An antibody at this site on the CRISPR-associated endoribonuclease Cas2 had to cover exposed acidic loops next to helices bearing both basic and hydrophobic side chains. Charged groups are costly to pull out of water unless they find new partners. Every structure here, and every verdict on whether a mutation helped, hurt or left binding alone, came from computation rather than measurement.

Target sequence: MTTGLLFSAKQFCLVSYDVVEDRARLRIMKLLKAHGFRVQKSVFECILSEAQIANLGKRLAKLIDEETDSVRIYRLCGECRGRVEVLGSGEVSEIPLVTVV

Starting antibody: VH: QVQLVQSGAEVKKPGSSVKVSCKASGYTFSRYAISWVRQAPGQGLEYLGYINLVYDTANYNDKFKGRVTITADKSTSTAYMELSSLRSEDTAVYYCARSSDSEFEKATDVWGQGTMVTVSS VL: DVVMTQSPLSLPVTLGQPASISCRSSQSSSSIFAFYSLYWFQQRPGQSPRRLIYKGDNRDSGVPDRFSGSGSGTDFTLKISRVEAEDVGVYYCMQRLQGKATFGQGTKLEIK

In silico complex, binder last:
């Protein structure tokens, strides 16, 4: 299929991490800030294409110690994203109609 | 230097238990995990599980379902692997290992010398 | 449960020649972390195992650069560009995902 020549569909991703070493945790935070919004101390909402998810995963894998750390990427469908509920401060990130920086 | 020193060889009867110790030195014990791996004579490596000493959580290979317990004593920097309801198939060398693979620390891999456990009827 | 299948199981090699060891994961190929969860170990005769490659293609400290890891999907490869006498032993792949770790059955490398 040649549909890869069109704009890649973006997907709402919730990314959470639990990382022991401080420098690694800071680097992951900076990496995720470039891709999404920090909604909790170690939780980001990211709106990513398939290619972006793959590249992010590669970079995250290099930063963790697989025996003491973890990263979770939850890919939510559009309907599932619409069911996210928030108690307390914060809002749920929205998928823009146009890809912006 | 990072070292892992294991307890000595054991001979056990079927149905009994064995507890192998792994004494760590040369690093901050409570900041890493300790893994356990075994190798039956003439066979390959088989993963048993690990203990994450940062969060005091253990994970086990489902094959050993309820027979393996991995613990640690931080005051003596010693990890333990206990295998219960022993069978002749449990005859193996048991290794402990500590690894680091984060890019922020020198990648290191240290194994104990192994502990031979023989289960004979 | 993940099964790691290595081939060949026995690998006689002439000194100075290349060697290649394959490892296949039974995990369906959808994980974006699959390659970065793959490790290679060496066990020389009479010794404890030693990690050679971590996170797919990173050499451990003190591992010669003639060792390299590669792969995609569920297929992974350890290559030795020029086999030396000290390389005799058994080589294992291992995949660690979601807290589970599984070794392949091993490949015995011998000098013929």
């Amino acid at each position: 299929m040649t549909t890869g020549l069109l704009f890649s569909a973006k997907q709402f991703c919730l990314v959470s991490y639990d990382v022991v070493e401080d420098r690694a945790r800071l680097r992951i935070m900076k990496l995720l800030k470039a891709h999404g919004f920090r909604v909790q101390k170690s939780v980001f909402e990211c709106i990513l294409s398939e290619a972006q998810i793959a590249n992010l995963g590669k970079r995250l894998a290099k930063l963790i110690d697989e025996e003491t750390d973890s990263v979770r990427i939850y890919r939510l469908c559009g309907e599932c994203r619409g069911r996210v509920e928030v108690l307390g401060s914060g809002e749920v990130s929205e998928i823009p109609l146009v890809t912006v920086v | 230097q990072v070292q892992l020193v294991q307890s000595g060889a054991e001979v056990k009867k079927p149905g009994s238990s064995v507890k192998v110790s792994c004494k760590a030195s040369g690093y901050t014990f409570s900041r890493y995990a300790i893994s356990w791996v075994r190798q039956a004579p003439g066979q390959g490596l088989e993963y048993l599980g690990y203990i994450n000493l940062v969060y005091d959580t253990a994970n086990y290979n489902d094959k050993f379902k309820g027979r393996v317990t991995i613990t640690a004593d931080k005051s003596t920097s010693t990890a333990y692997m206990e295998l219960s309801s022993l069978r002749s198939e449990d005859t193996a060398v048991y290794y402990c290992a500590r690894s680091s693979d984060s890019e922020f620390e020198k990648a290191t891999d240290v194994w104990g010398q192994g502990t031979m456990v023989t289960v004979s009827s | 449960d993940v099964v790691m299948t290595q081939s060949p199981l026995s690998l006689p090699v002439t000194l100075g020649q290349p060697a290649s060891i394959s490892c296949r994961s039974s995990q369906s190929s959808s994980s974006i972390f699959a390659f970065y969860s793959l490790y290679w170990f060496q066990q020389r005769p009479g010794q404890s195992p030693r990690r050679l490659i971590y996170k797919g293609d990173n050499r451990d400290s003190g591992v010669p650069d003639r060792f390299s890891g590669s792969g995609s999907g569920t297929d992974f490869t350890l290559k030795i560009s020029r086999v030396e006498a000290e390389d005799v032993g058994v080589y294992y792949c291992m995949q660690r995902l979601q807290g589970k770790a599984t070794f392949g059955q091993g490949t015995k490398l011998e000098i013929k």

H: and L: mark heavy- and light-chain residues, and target residues have no prefix. Numbering is sequential along each chain. Each step was made on the baseline, the best design up to that point.

Step 1, H:Y50→F + H:N52→P, left predicted affinity about the same and was not kept. H:F50 packed against E67, which the tyrosine had only grazed, while H:P52 rested on T68 without the asparagine's hydrogen bond to its backbone. The two effects may have cancelled, or both may have been small.

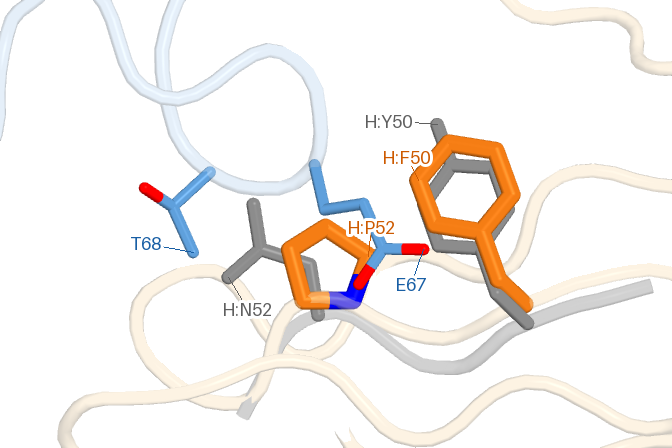
H:Y50→F + H:N52→P beside E67 and T68, with old side chains gray, new ones orange and target residues blue. Dashes in these pictures mark polar contacts in a single prediction; the text follows the consensus of the predictions, so the two can differ.

In step 2, H:D101→V + L:K55→R was predicted to weaken binding. H:D101 had hydrogen-bonded to the backbone of E66, and L:K55 to those of A61 and I64. The variant could not be placed reliably on the target, so its contacts offered no explanation.

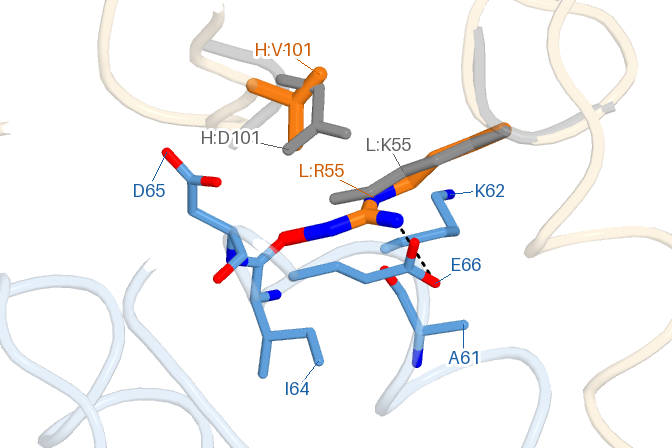
H:D101→V + L:K55→R with A61, I64, D65 and E66.

With H:F104→I + L:S37→Y in step 3, predicted affinity decreased sharply. H:F104 had lain against R23, A24, R27 and L63, whereas L:S37 hardly reached E66. Losing the broad ring or crowding in a tyrosine could have been responsible, but no dependable structure emerged.

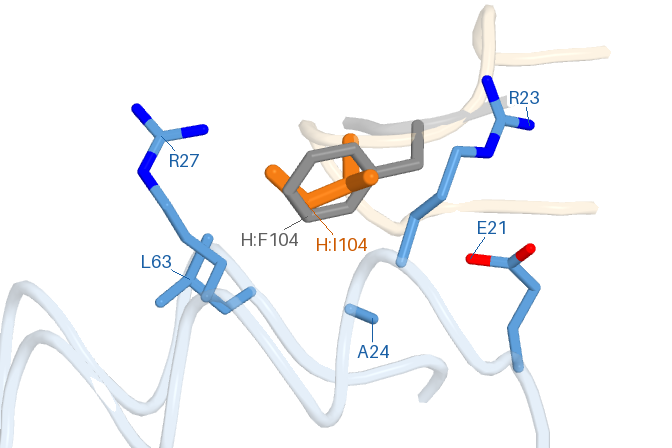
H:F104→I with R23, A24, R27 and L63.

Step 4, H:D101→K, made little difference to predicted binding, and the baseline stood. Lysine removed an acid from beside D65 and E66, but gave up the hydrogen bond to the E66 backbone and only brushed I64 and D65. Any relief from repulsion was perhaps offset by the lost contact.

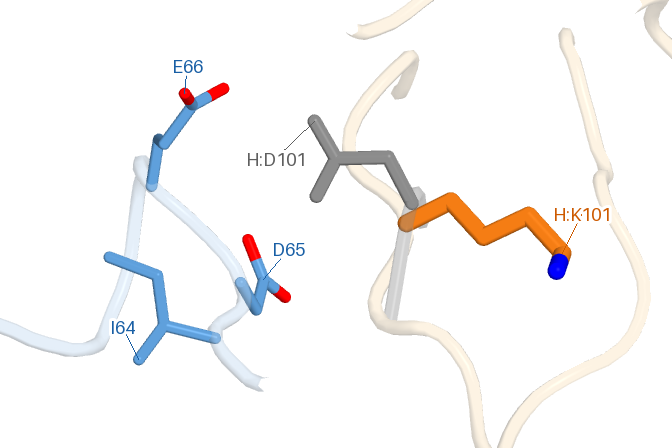
H:D101→K near I64, D65 and E66.

Step 5, H:S99→L, was predicted to strengthen binding and became the baseline. Serine had scarcely met the acidic loop, but leucine packed against E67 and hydrogen-bonded to it through its own backbone. The backbones of H:S100 and H:D101 also gained bonds to E67 and D65, respectively. The larger side chain probably settled CDR-H3 where its main chain could engage the target.

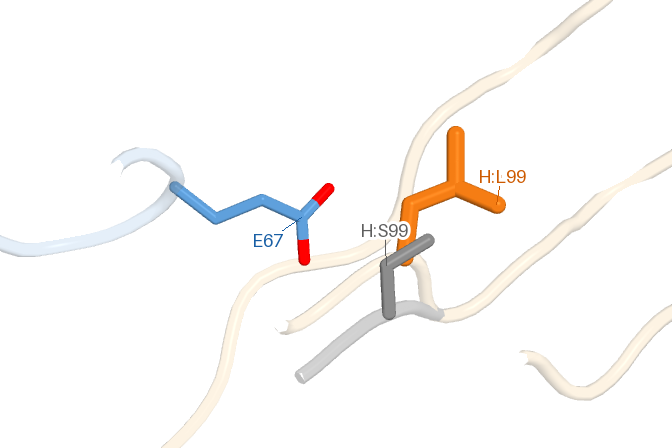
H:S99→L next to E67.

After H:F104→M + L:Y36→R in step 6, the antibody was much less likely to bind, by the model. Methionine covered much the same patch as phenylalanine but lost a backbone hydrogen bond to R23. L:R36 left K58 and sat against the like-charged K62. Repulsion and the loss of two aromatic faces were both plausible causes.

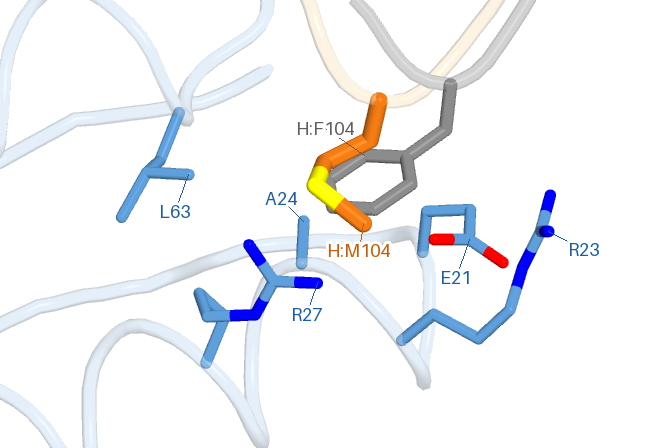
H:F104→M against R23, A24, R27 and L63.

Step 7 made L:Y36→I alone, and predicted affinity decreased. Tyrosine had spanned K58 and A61, while the shorter, branched isoleucine reached only A61. The backbone bonds from H:L99 and H:S100 to E67 also disappeared, suggesting that the effect spread across the interface.

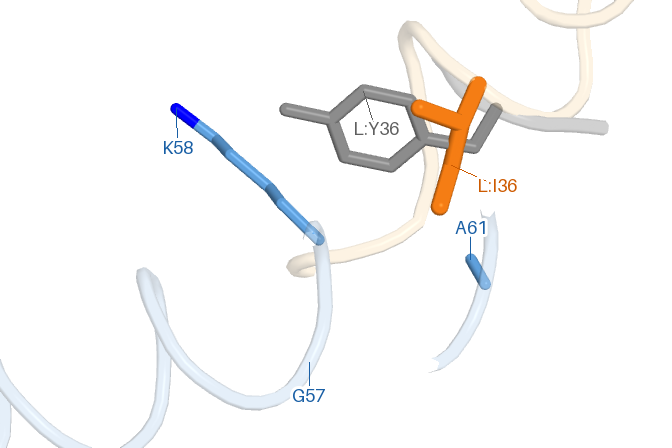
L:Y36→I beside G57, K58 and A61.

With H:E105→R + L:F35→D in step 8, predicted affinity increased, and both mutations were carried forward. H:E105 had made no lasting contact. Arginine formed salt bridges with E21 and D65, hydrogen-bonded to T68 and lay against V20. A long cation bridging two acids was the likelier source of the gain, since neither L:F35 nor L:D35 steadily touched the target, though the mutations were not tested separately.

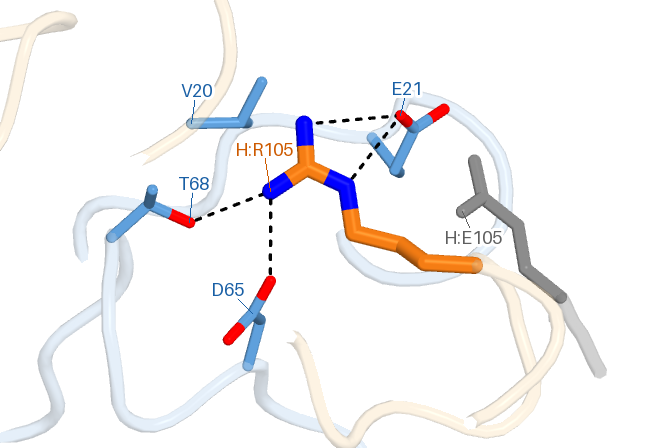
H:E105→R among V20, E21, D65 and T68.

Step 9, L:Y36→N, was predicted to preserve binding, with no change of baseline. Like isoleucine, asparagine kept A61 and lost K58, so that loss alone could not explain step 7. A new salt bridge from L:D57 to K62 may have compensated, or the newer baseline may have been more tolerant.

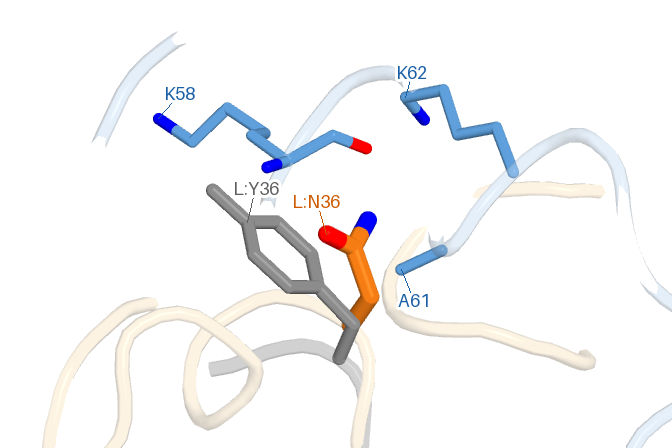
L:Y36→N with K58, A61 and K62.

In step 10, H:R31→V + L:F33→T made the design less likely to bind, by the model. Valine could not replace the arginine's hydrogen bond to the V20 backbone, and threonine touched A61 where the ring had covered G57. Glycine leaves a flat spot on a helix that can suit an aromatic ring, so either mutation could have been costly.

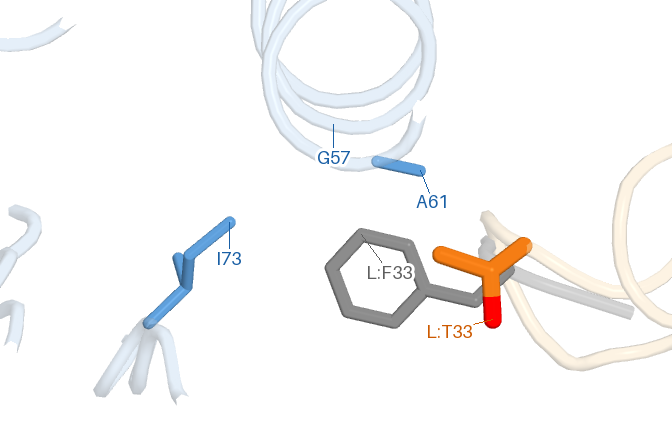
L:F33→T near G57, A61 and I73.

Step 11, H:A33→H, decreased predicted affinity. Both residues packed against E67, but with histidine the hydrogen bonds from H:S100 to E67 and from H:S102 to L63 were lost. The extra bulk likely disturbed how CDR-H3 met the target.

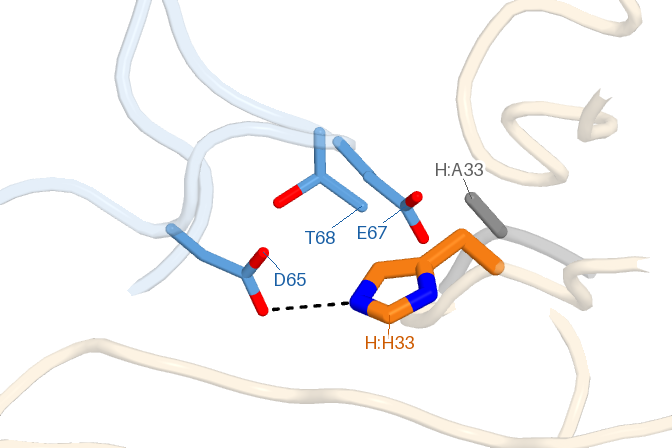
H:A33→H beside D65, E67 and T68.

Step 12 paired H:R31→K + H:S102→Y and was predicted to weaken binding. Lysine lost the bond to the V20 backbone. Tyrosine traded serine's bond to the L63 backbone for wider packing across E21, I64 and D65, and H:R105 lost its packing on D65 and its bond to T68. The ring may have competed with that arginine for room.

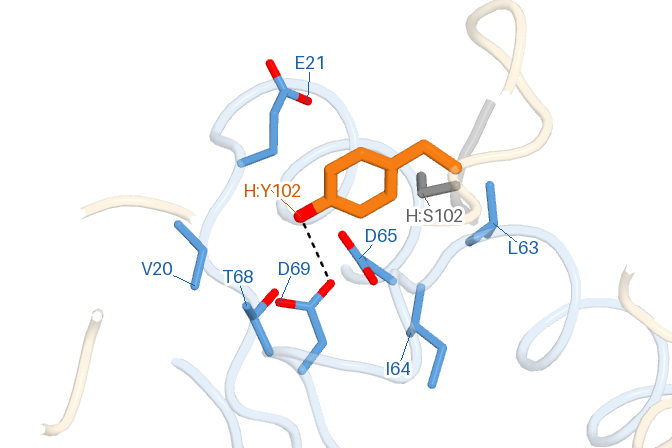
H:S102→Y with E21, L63, I64, D65 and T68.

For H:S102→T in step 13, predicted affinity held roughly steady, and serine stayed. Threonine also lost the L63 bond but packed against I64 and D65, suggesting that a small residue could do without it. Elsewhere, H:S100 gained a bond to D65 and H:E103 lost its salt bridge with R27.

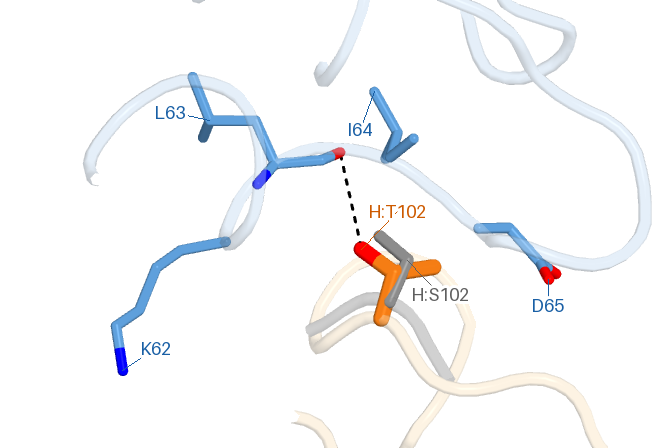
H:S102→T near L63, I64 and D65.

Step 14, H:S102→N + H:R105→G, left the antibody less likely to bind, by the model. Asparagine packed much as threonine had, while glycine gave up all the arginine's contacts, including the bridges to E21 and D65. That pointed again to H:R105, without isolating it.

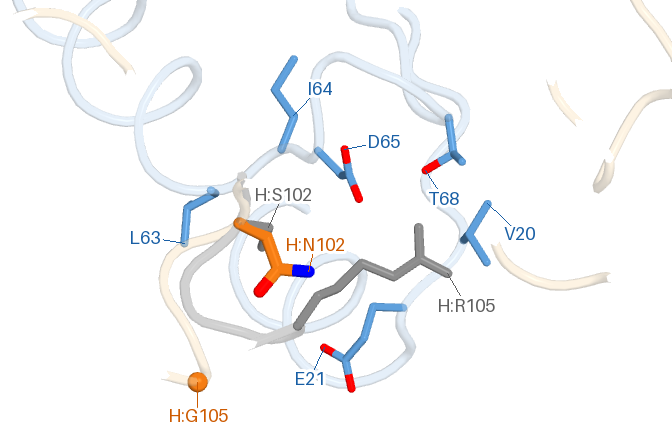
H:S102→N + H:R105→G with E21, I64, D65 and T68.

In step 15, H:N52→L + H:D101→L was predicted to weaken binding greatly. The leucines lost the side-chain hydrogen bonds to the T68 and E66 backbones, and H:R105 lost its bridge to E21. Steps 1 and 4 had each surrendered one of those hydrogen bonds at little net cost, so the trouble may have been losing both, or pressing greasy bulk against a polar loop.

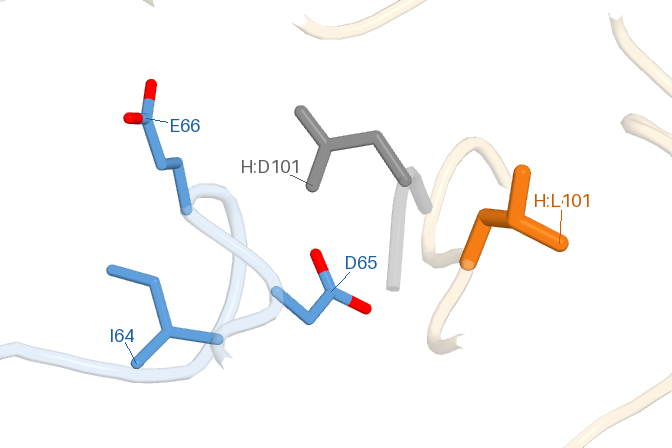
H:D101→L beside I64, D65 and E66.

Step 16, H:Y55→H + L:Y39→L, increased predicted affinity, and both were kept. Histidine retained the hydrogen bond to D18 with less packing, and leucine gave up a marginal touch on E66. These local changes did not explain the gain. The smaller residues may have let CDR-H3 reseat, since H:L99 regained its packing on E67 and H:D101 its backbone bond to D65.

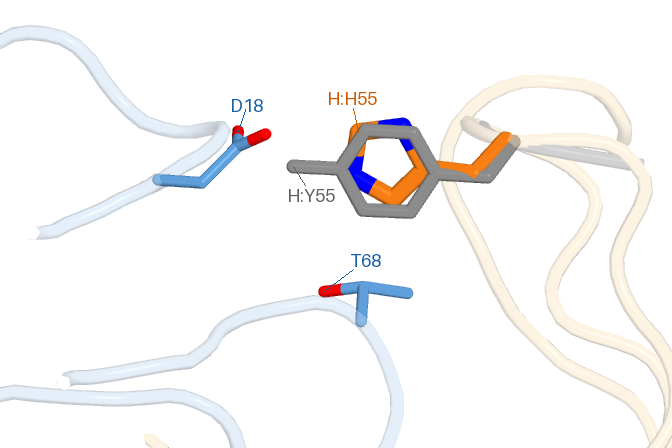
H:Y55→H with D18 and T68.

The best design overall carried H:Y55→H + H:S99→L + H:E105→R + L:F35→D + L:Y39→L. By the model it was far more likely to bind than the start, and its interface was predicted with confidence.

Final sequence: VH: QVQLVQSGAEVKKPGSSVKVSCKASGYTFSRYAISWVRQAPGQGLEYLGYINLVHDTANYNDKFKGRVTITADKSTSTAYMELSSLRSEDTAVYYCARLSDSEFRKATDVWGQGTMVTVSS VL: DVVMTQSPLSLPVTLGQPASISCRSSQSSSSIFADYSLLWFQQRPGQSPRRLIYKGDNRDSGVPDRFSGSGSGTDFTLKISRVEAEDVGVYYCMQRLQGKATFGQGTKLEIK

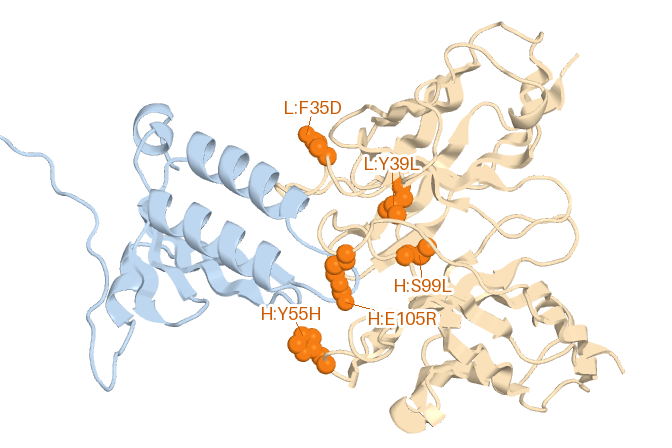
The whole final complex, with the target pale blue, the antibody pale orange and side chains that differ from the start as orange spheres.

The predictions favored a binder that surrounded the acidic loop from D65 to T68 with well-placed partners. E67 was held by H:L99, the CDR-H3 backbone, the H:S35 hydroxyl and the charge of L:R96, with a small H:A33 alongside. H:R105 bridged E21 and D65, H:R31 also paired with E21, H:H55 hydrogen-bonded to D18, and L:K55 bonded to the backbone at A61 and I64. Positive charge seemed useful only where it reached a partner, as H:K101 brought no gain.

On the helices, the favored design kept aromatic rings at H:F104 and L:F33, although these were only ever replaced alongside other mutations, and L:Y36 could give way to asparagine. The predictions argued against bulk at H:A33 or H:S102, leucines at H:N52 and H:D101 together, isoleucine at L:Y36, and probably a positive charge there facing K62.